# Designing a helical minibinder for a Nif11-like protein

The target was a Nif11-like leader peptide domain-containing protein from Bacteroidota, and the sequence used may represent just one domain of it.

Target sequence: MDRNRYEGEEFNEFVKELIEYKRLNDSKEEGIAKLVVDKGFESLTEKQKFVFEKSISHYVYDECKRGGCEIPWSEMSAAEVNGNVCGWCQQLGRDDN

Starting binder: SEREREIARLRERIAKARALLAEVEERIESTRSEELREGYRAHYERTERNLRRAIRKLEEVLA

Folding the sequences together gives this model.
Amino acid sequence: MDRNRYEGEEFNEFVKELIEYKRLNDSKEEGIAKLVVDKGFESLTEKQKFVFEKSISHYVYDECKRGGCEIPWSEMSAAEVNGNVCGWCQQLGRDDN
Amino acid sequence: SEREREIARLRERIAKARALLAEVEERIESTRSEELREGYRAHYERTERNLRRAIRKLEEVLA
Repeated sequence: MDRNRYEGEEFNEFVKELIEYKRLNDSKEEGIAKLVVDKGFESLTEKQKFVFEKSISHYVYDECKRGGCEIPWSEMSAAEVNGNVCGWCQQLGRDDN
Repeated sequence: SEREREIARLRERIAKARALLAEVEERIESTRSEELREGYRAHYERTERNLRRAIRKLEEVLA
């Protein structure tokens, strides 16, 4: 995942959901995630950035499996159960002719 | 080499993004539903950002 994606409202909501649903392994990971929501990813030390990236690694997929686009942060949970394809690429593939 | 593999991966990502943009643009022109068209425009914009990011990364690797 390109680090410049770790910003914006949808990203913040994604991280908040991980915290709310107890998806993170321990209080250290939760503390770092809360700092990301509060002050942004770029506020982290390099060690904290590494911990954060590892802590979310199971829940992110950067490239849409159809290819050529990114999966939006708002679709990460749905994409995991839908074969890692974003909603609009799914719509393209339906071709209801 | 790893550098050559990364260049190949980035070129493939760029090619796929360009193909997807062309497909989405055609779908924007052909759909009659304004709701679907607006969704496809948003998808086009996201794909275009992904394309620009991949091009920038390729330029950095080649420098």

The site lay mainly on two parts of the target. A loop from Asp62 to Pro72 carried charged residues on either side of Gly67, Gly68 and Cys69, while a nearby helix presented Trp88, Cys89, Gln91 and Leu92. The 63-residue binder laid two helices against this surface.

Each round made one or more replacements in the best design so far, called the reference, and was compared with it. Every structure here, and every gain, loss or tie, was computed rather than measured.

1. With Leu20Tyr in place, the binder was predicted to underperform the starting design. Leu20, on the binder's first helix, had rested against the target's Gly68, Cys69 and Cys89. The tyrosine variant had no reliable bound structure, so the reason is an inference: a large ring with a polar tip may not have fitted between the target's loop and helix. Leucine stayed.

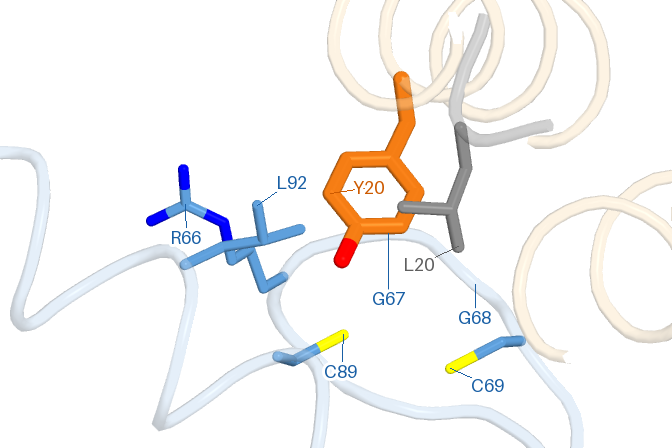
Leu20Tyr is shown with the old side chain in gray, the new one in orange, and target residues Arg66, Gly67, Gly68, Cys69, Cys89 and Leu92 in blue. Each close-up shows one of several predicted models, with close polar atoms joined by dashes; the text counts only contacts that most of the models share.

2. Following Arg27Tyr, Gly39Leu and Arg56Lys, the modelled complex was less stable. In the reference, the binder's Arg27 had leaned on target Leu92, while Gly39 and Arg56, on its second helix, had only grazed target Trp88 and Asn4, respectively. The variant could not be placed with confidence, and no single replacement could be blamed. All three were dropped.

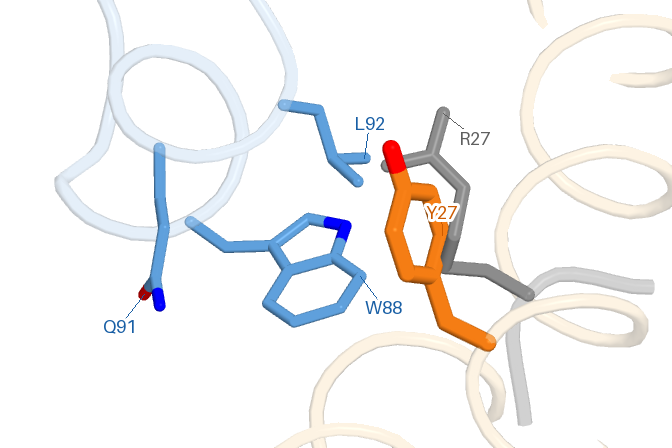
Arg27Tyr is shown beside target Trp88, Gln91 and Leu92.

3. His43Phe left the design about as good a binder in the prediction. On the second helix, histidine had touched the target's Cys69 and Trp88. The less polar phenylalanine ring kept both and added Cys86, but the binder's Leu20 lost contact with target Cys89. Gain and loss may have cancelled, and the reference was unchanged.

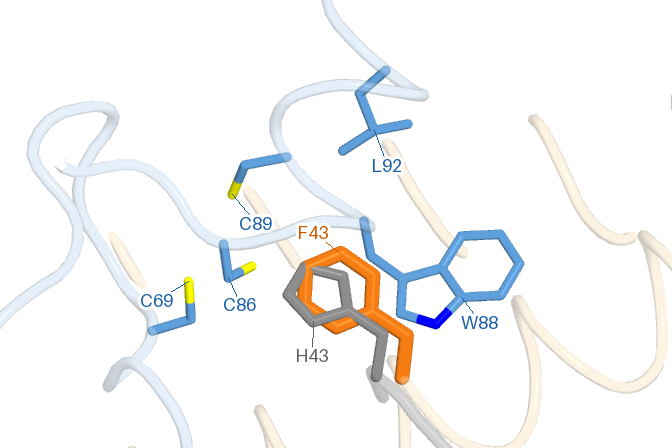
His43Phe is shown among target Cys69, Cys86, Trp88, Cys89 and Leu92.

4. Glu23Arg was expected to make a poorer binder than the reference. Glu23, on the first helix, had formed a salt bridge with the target's Arg66. No dependable structure emerged for the variant, but reversing the charge probably turned an attraction into a repulsion. The replacement was discarded.

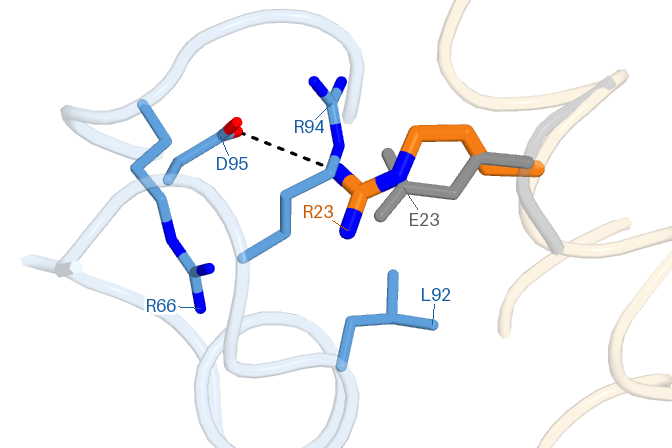
Glu23Arg is shown with target Arg66, Leu92, Arg94 and Asp95.

5. For Glu35Trp, the computed change in binding was negligible. Glutamate, near the start of the second helix, had just brushed the target's Trp88, and tryptophan settled against it more fully. The extra aromatic contact apparently added little at this edge of the interface, and it was not kept.

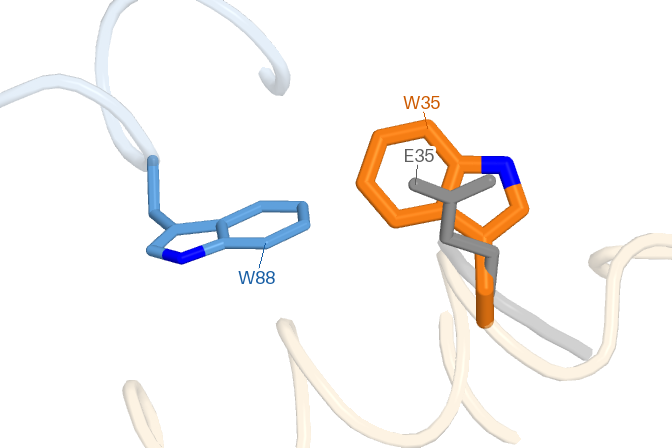
Glu35Trp is shown next to target Trp88.

6. With Glu23Asp in place, the binder was predicted to outbind the reference. Aspartate carries the same negative charge on a side chain one carbon shorter, and it preserved the salt bridge to target Arg66. It may have had less flexibility to lose on binding, though the contacts alone did not explain the gain. This design became the reference.

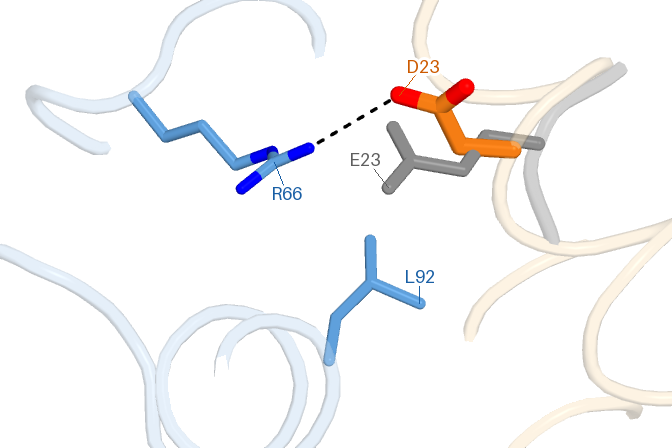
Glu23Asp is shown with target Arg66 and Leu92.

7. Following Asp23Glu, His43Phe and Thr47Val, the modelled complex was far more stable, and all three were carried forward. The restored Glu23 held target Arg66 and also touched Leu92, while Phe43 added target Cys86 to the histidine's partners, Cys69 and Trp88. The binder's Arg46 and Asn50 gained hydrogen bonds to the backbone of target Glu70, although some contacts elsewhere were lost.

This variant differed from that of round 3 only by Thr47Val, which suggested that valine mattered, at least alongside Phe43. Its own contacts did not show why: like threonine, it merely skimmed target Gly68 and Cys69. Exchanging a hydroxyl for a methyl may have suited the nonpolar surroundings.

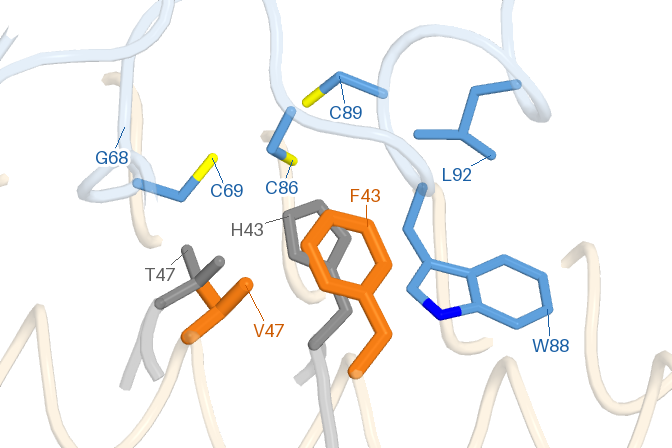
His43Phe and Thr47Val are shown with target Gly68, Cys69, Cys86, Trp88, Cys89 and Leu92.

8. Ser30Arg left predicted binding about where it was. Serine, at the end of the first helix, had made no consistent contact with the target, and arginine only just reached target Asp95. Opposite charges meeting so loosely were probably worth little, and serine stayed.

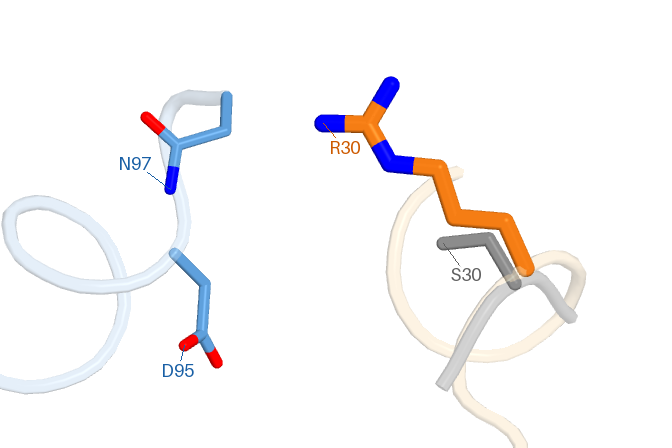
Ser30Arg is shown near target Asp95 and Asn97.

9. Arg13Tyr, Arg27Trp and Asn50Phe together were expected to make a far poorer binder. In the reference, the binder's Arg13 had formed a salt bridge with target Asp62, its Arg27 had hydrogen-bonded to the backbone of target Leu92, and its Asn50 had bonded to both the backbone and side chain of target Glu70. Bulky aromatics presumably could not reproduce these polar links, but the variant's placement was uncertain and the three effects were inseparable. None was kept.

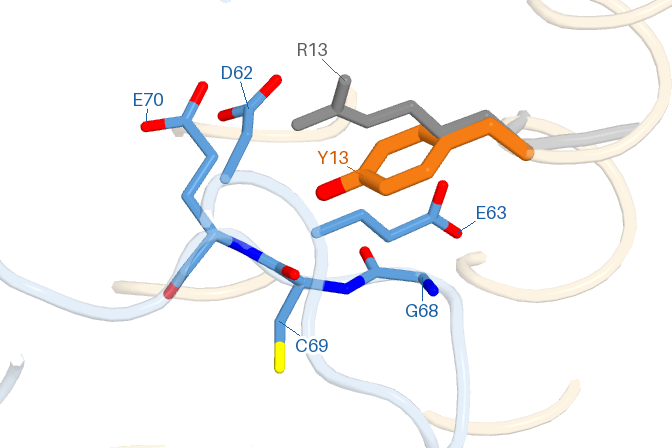
Arg13Tyr is shown overlaid on the earlier design's pose, with target Asp62, Glu63, Gly68, Cys69 and Glu70.

10. For Phe43Leu, the computed change in binding was a decrease. Leucine touched Trp88 and Cys89 on the target's helix but gave up the ring's contacts with Cys69 and Cys86. Other contacts shifted too: the binder's Arg13 switched from target Asp62 to Glu70, and its Asn50 lost the bond to that glutamate's backbone. Leucine seemed too small to span loop and helix, so phenylalanine stayed.

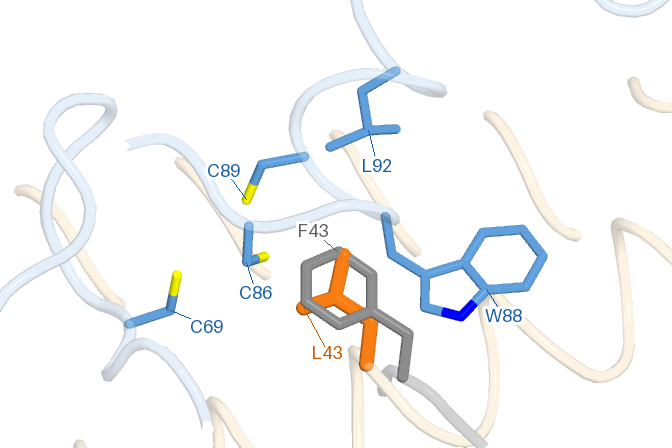
Phe43Leu is shown among target Cys69, Cys86, Trp88, Cys89 and Leu92.

11. Tyr40Met left the design a far weaker binder in the prediction. From the second helix, Tyr40 had lain against the target's Trp88, Gln91 and Leu92. The variant yielded no trustworthy bound arrangement, but a slim, flexible methionine plausibly could not cover that surface as a broad, rigid ring had. Tyrosine was retained.

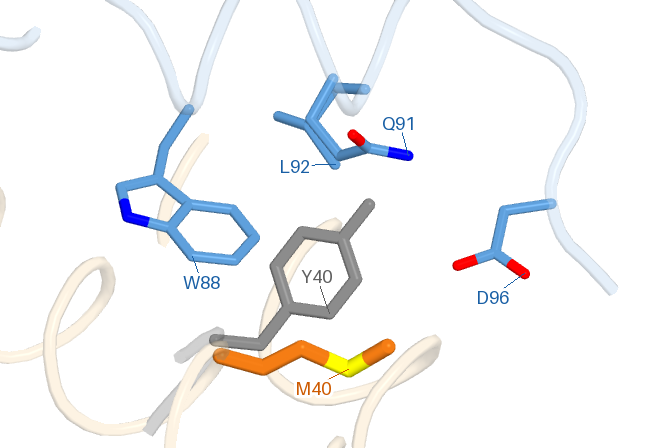
Tyr40Met is shown overlaid on the earlier design's pose, with target Trp88, Gln91, Leu92 and Asp96.

12. With Ala17Leu in place, the binder was predicted to outbind the reference by a wide margin. On the first helix, alanine had reached only target Gly68, whereas leucine also covered Cys69. Nearby, the binder's Arg13 gained a hydrogen bond to the backbone of target Gly68, and its Lys16 gained a salt bridge to target Glu63 and a bond to the backbone of Lys65. Glycine leaves a loop's backbone accessible, and leucine may have filled the space above it, seating its neighbours better. This design became the reference.

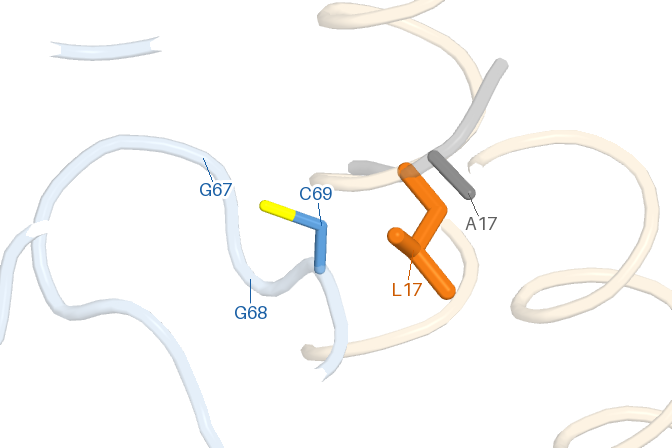
Ala17Leu is shown against target Gly67, Gly68 and Cys69.

13. Following Phe43Trp, the modelled complex was far less stable. Phenylalanine had nestled among the target's Cys69, Cys86, Trp88 and Cys89, whereas the tryptophan variant could not be positioned reliably. Taken with the histidine and leucine results, this suggested a space suited to one flat ring and too tight for two fused ones. Phe43 stayed.

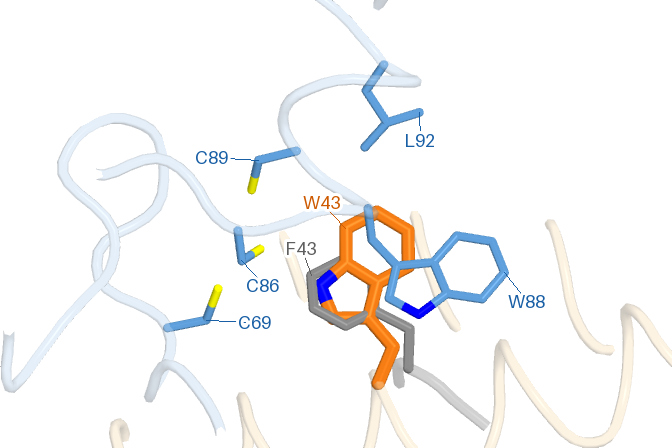
Phe43Trp is shown among target Cys69, Cys86, Trp88, Cys89 and Leu92.

14. Val61Ala was expected to bind on a par with the reference. The position lay near the far end of the second helix, where neither side chain kept up any contact with the target, which probably explained the tie. Valine remained.

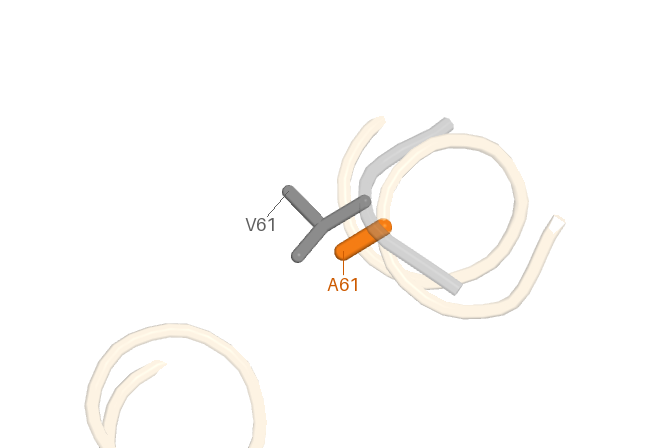
Val61Ala is shown with no target residue close enough to draw.

15. For Leu20Ser, the computed change in binding was a decrease. Serine made a hydrogen bond to the backbone of target Gly67 but surrendered leucine's packing against Gly67, Cys69 and Cys89. One polar bond apparently did not repay that loss. Since tyrosine had also fared worse, the position seemed to prefer a medium-sized nonpolar side chain, and leucine was kept.

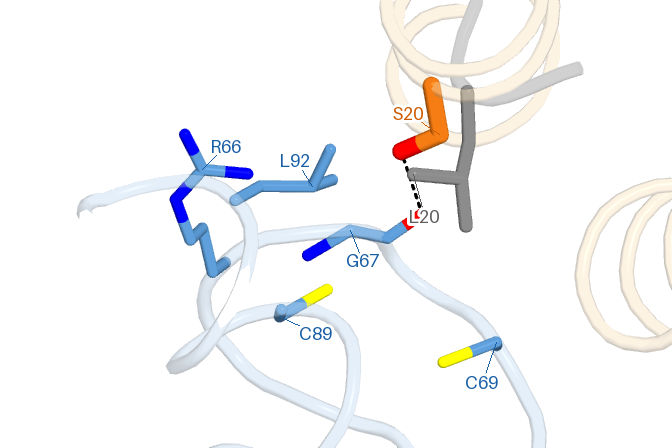
Leu20Ser is shown with target Arg66, Gly67, Cys69, Cys89 and Leu92.

16. Arg27Ile left the design a weaker binder in the prediction. Arginine had hydrogen-bonded to the backbones of target Leu92 and Arg94 and formed a salt bridge with Asp96. Short, uncharged isoleucine could do neither and scarcely reached Leu92, while the binder's Leu36 and Tyr40 lost touch with target Gln91. Both reach and a polar tip seemed to matter here, and arginine stayed.

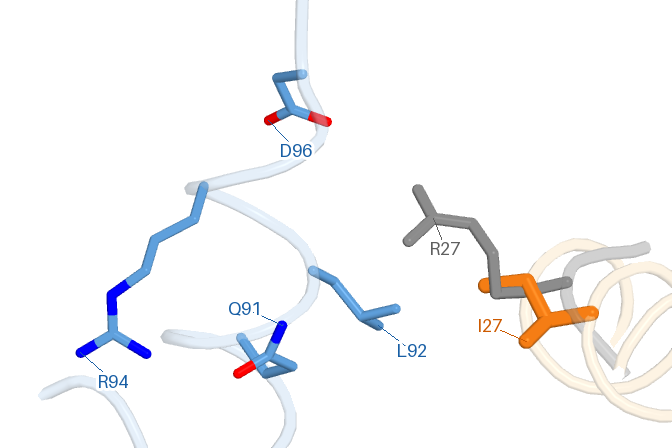
Arg27Ile is shown with target Gln91, Leu92, Arg94 and Asp96.

The best design overall came from round 12 and differed from the start by Ala17Leu, His43Phe and Thr47Val. It was predicted to bind far better than the starting design, and its interface was modelled with confidence.

Final binder: SEREREIARLRERIAKLRALLAEVEERIESTRSEELREGYRAFYERVERNLRRAIRKLEEVLA

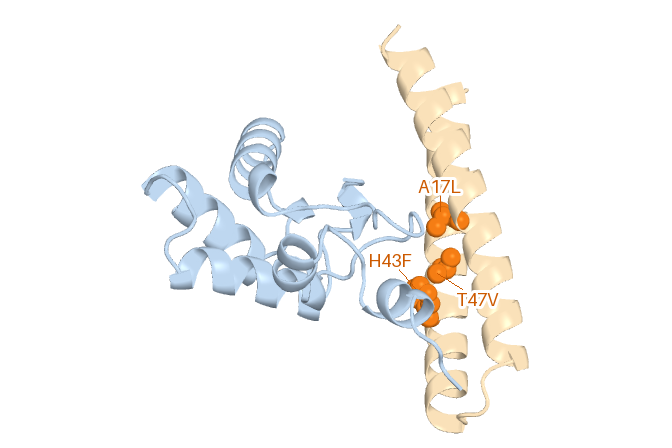
The whole final complex is shown with the target in pale blue, the binder in pale orange, and the side chains that differ from the start as orange spheres.

Against this target, the predictions favored a closely fitted nonpolar centre. On the binder, that meant leucines at 17 and 20 against the target's Gly67 to Cys69 stretch, tyrosine at 40 along the target's helix, and phenylalanine at 43 bridging the two, accompanied by valine at 47.

Around that centre, they favored an acidic side chain at binder position 23, facing target Arg66, and arginine at 27, reaching the target's backbone and Asp96. The binder's Arg13, Lys16, Arg46, Asn50 and Arg53 supplied further polar links to the target's loop, though none was tested alone.

The predictions argued against a positive charge at binder position 23, tyrosine or serine at 20, isoleucine at 27, methionine at 40, leucine or tryptophan at 43, and trading several polar contacts for aromatics at once. The replacements tried at the outlying positions 30, 35 and 61 made little difference. Added bulk was favored where there seemed to be room beside the target's loop, as at 17, and disfavored where a side chain already appeared to fit.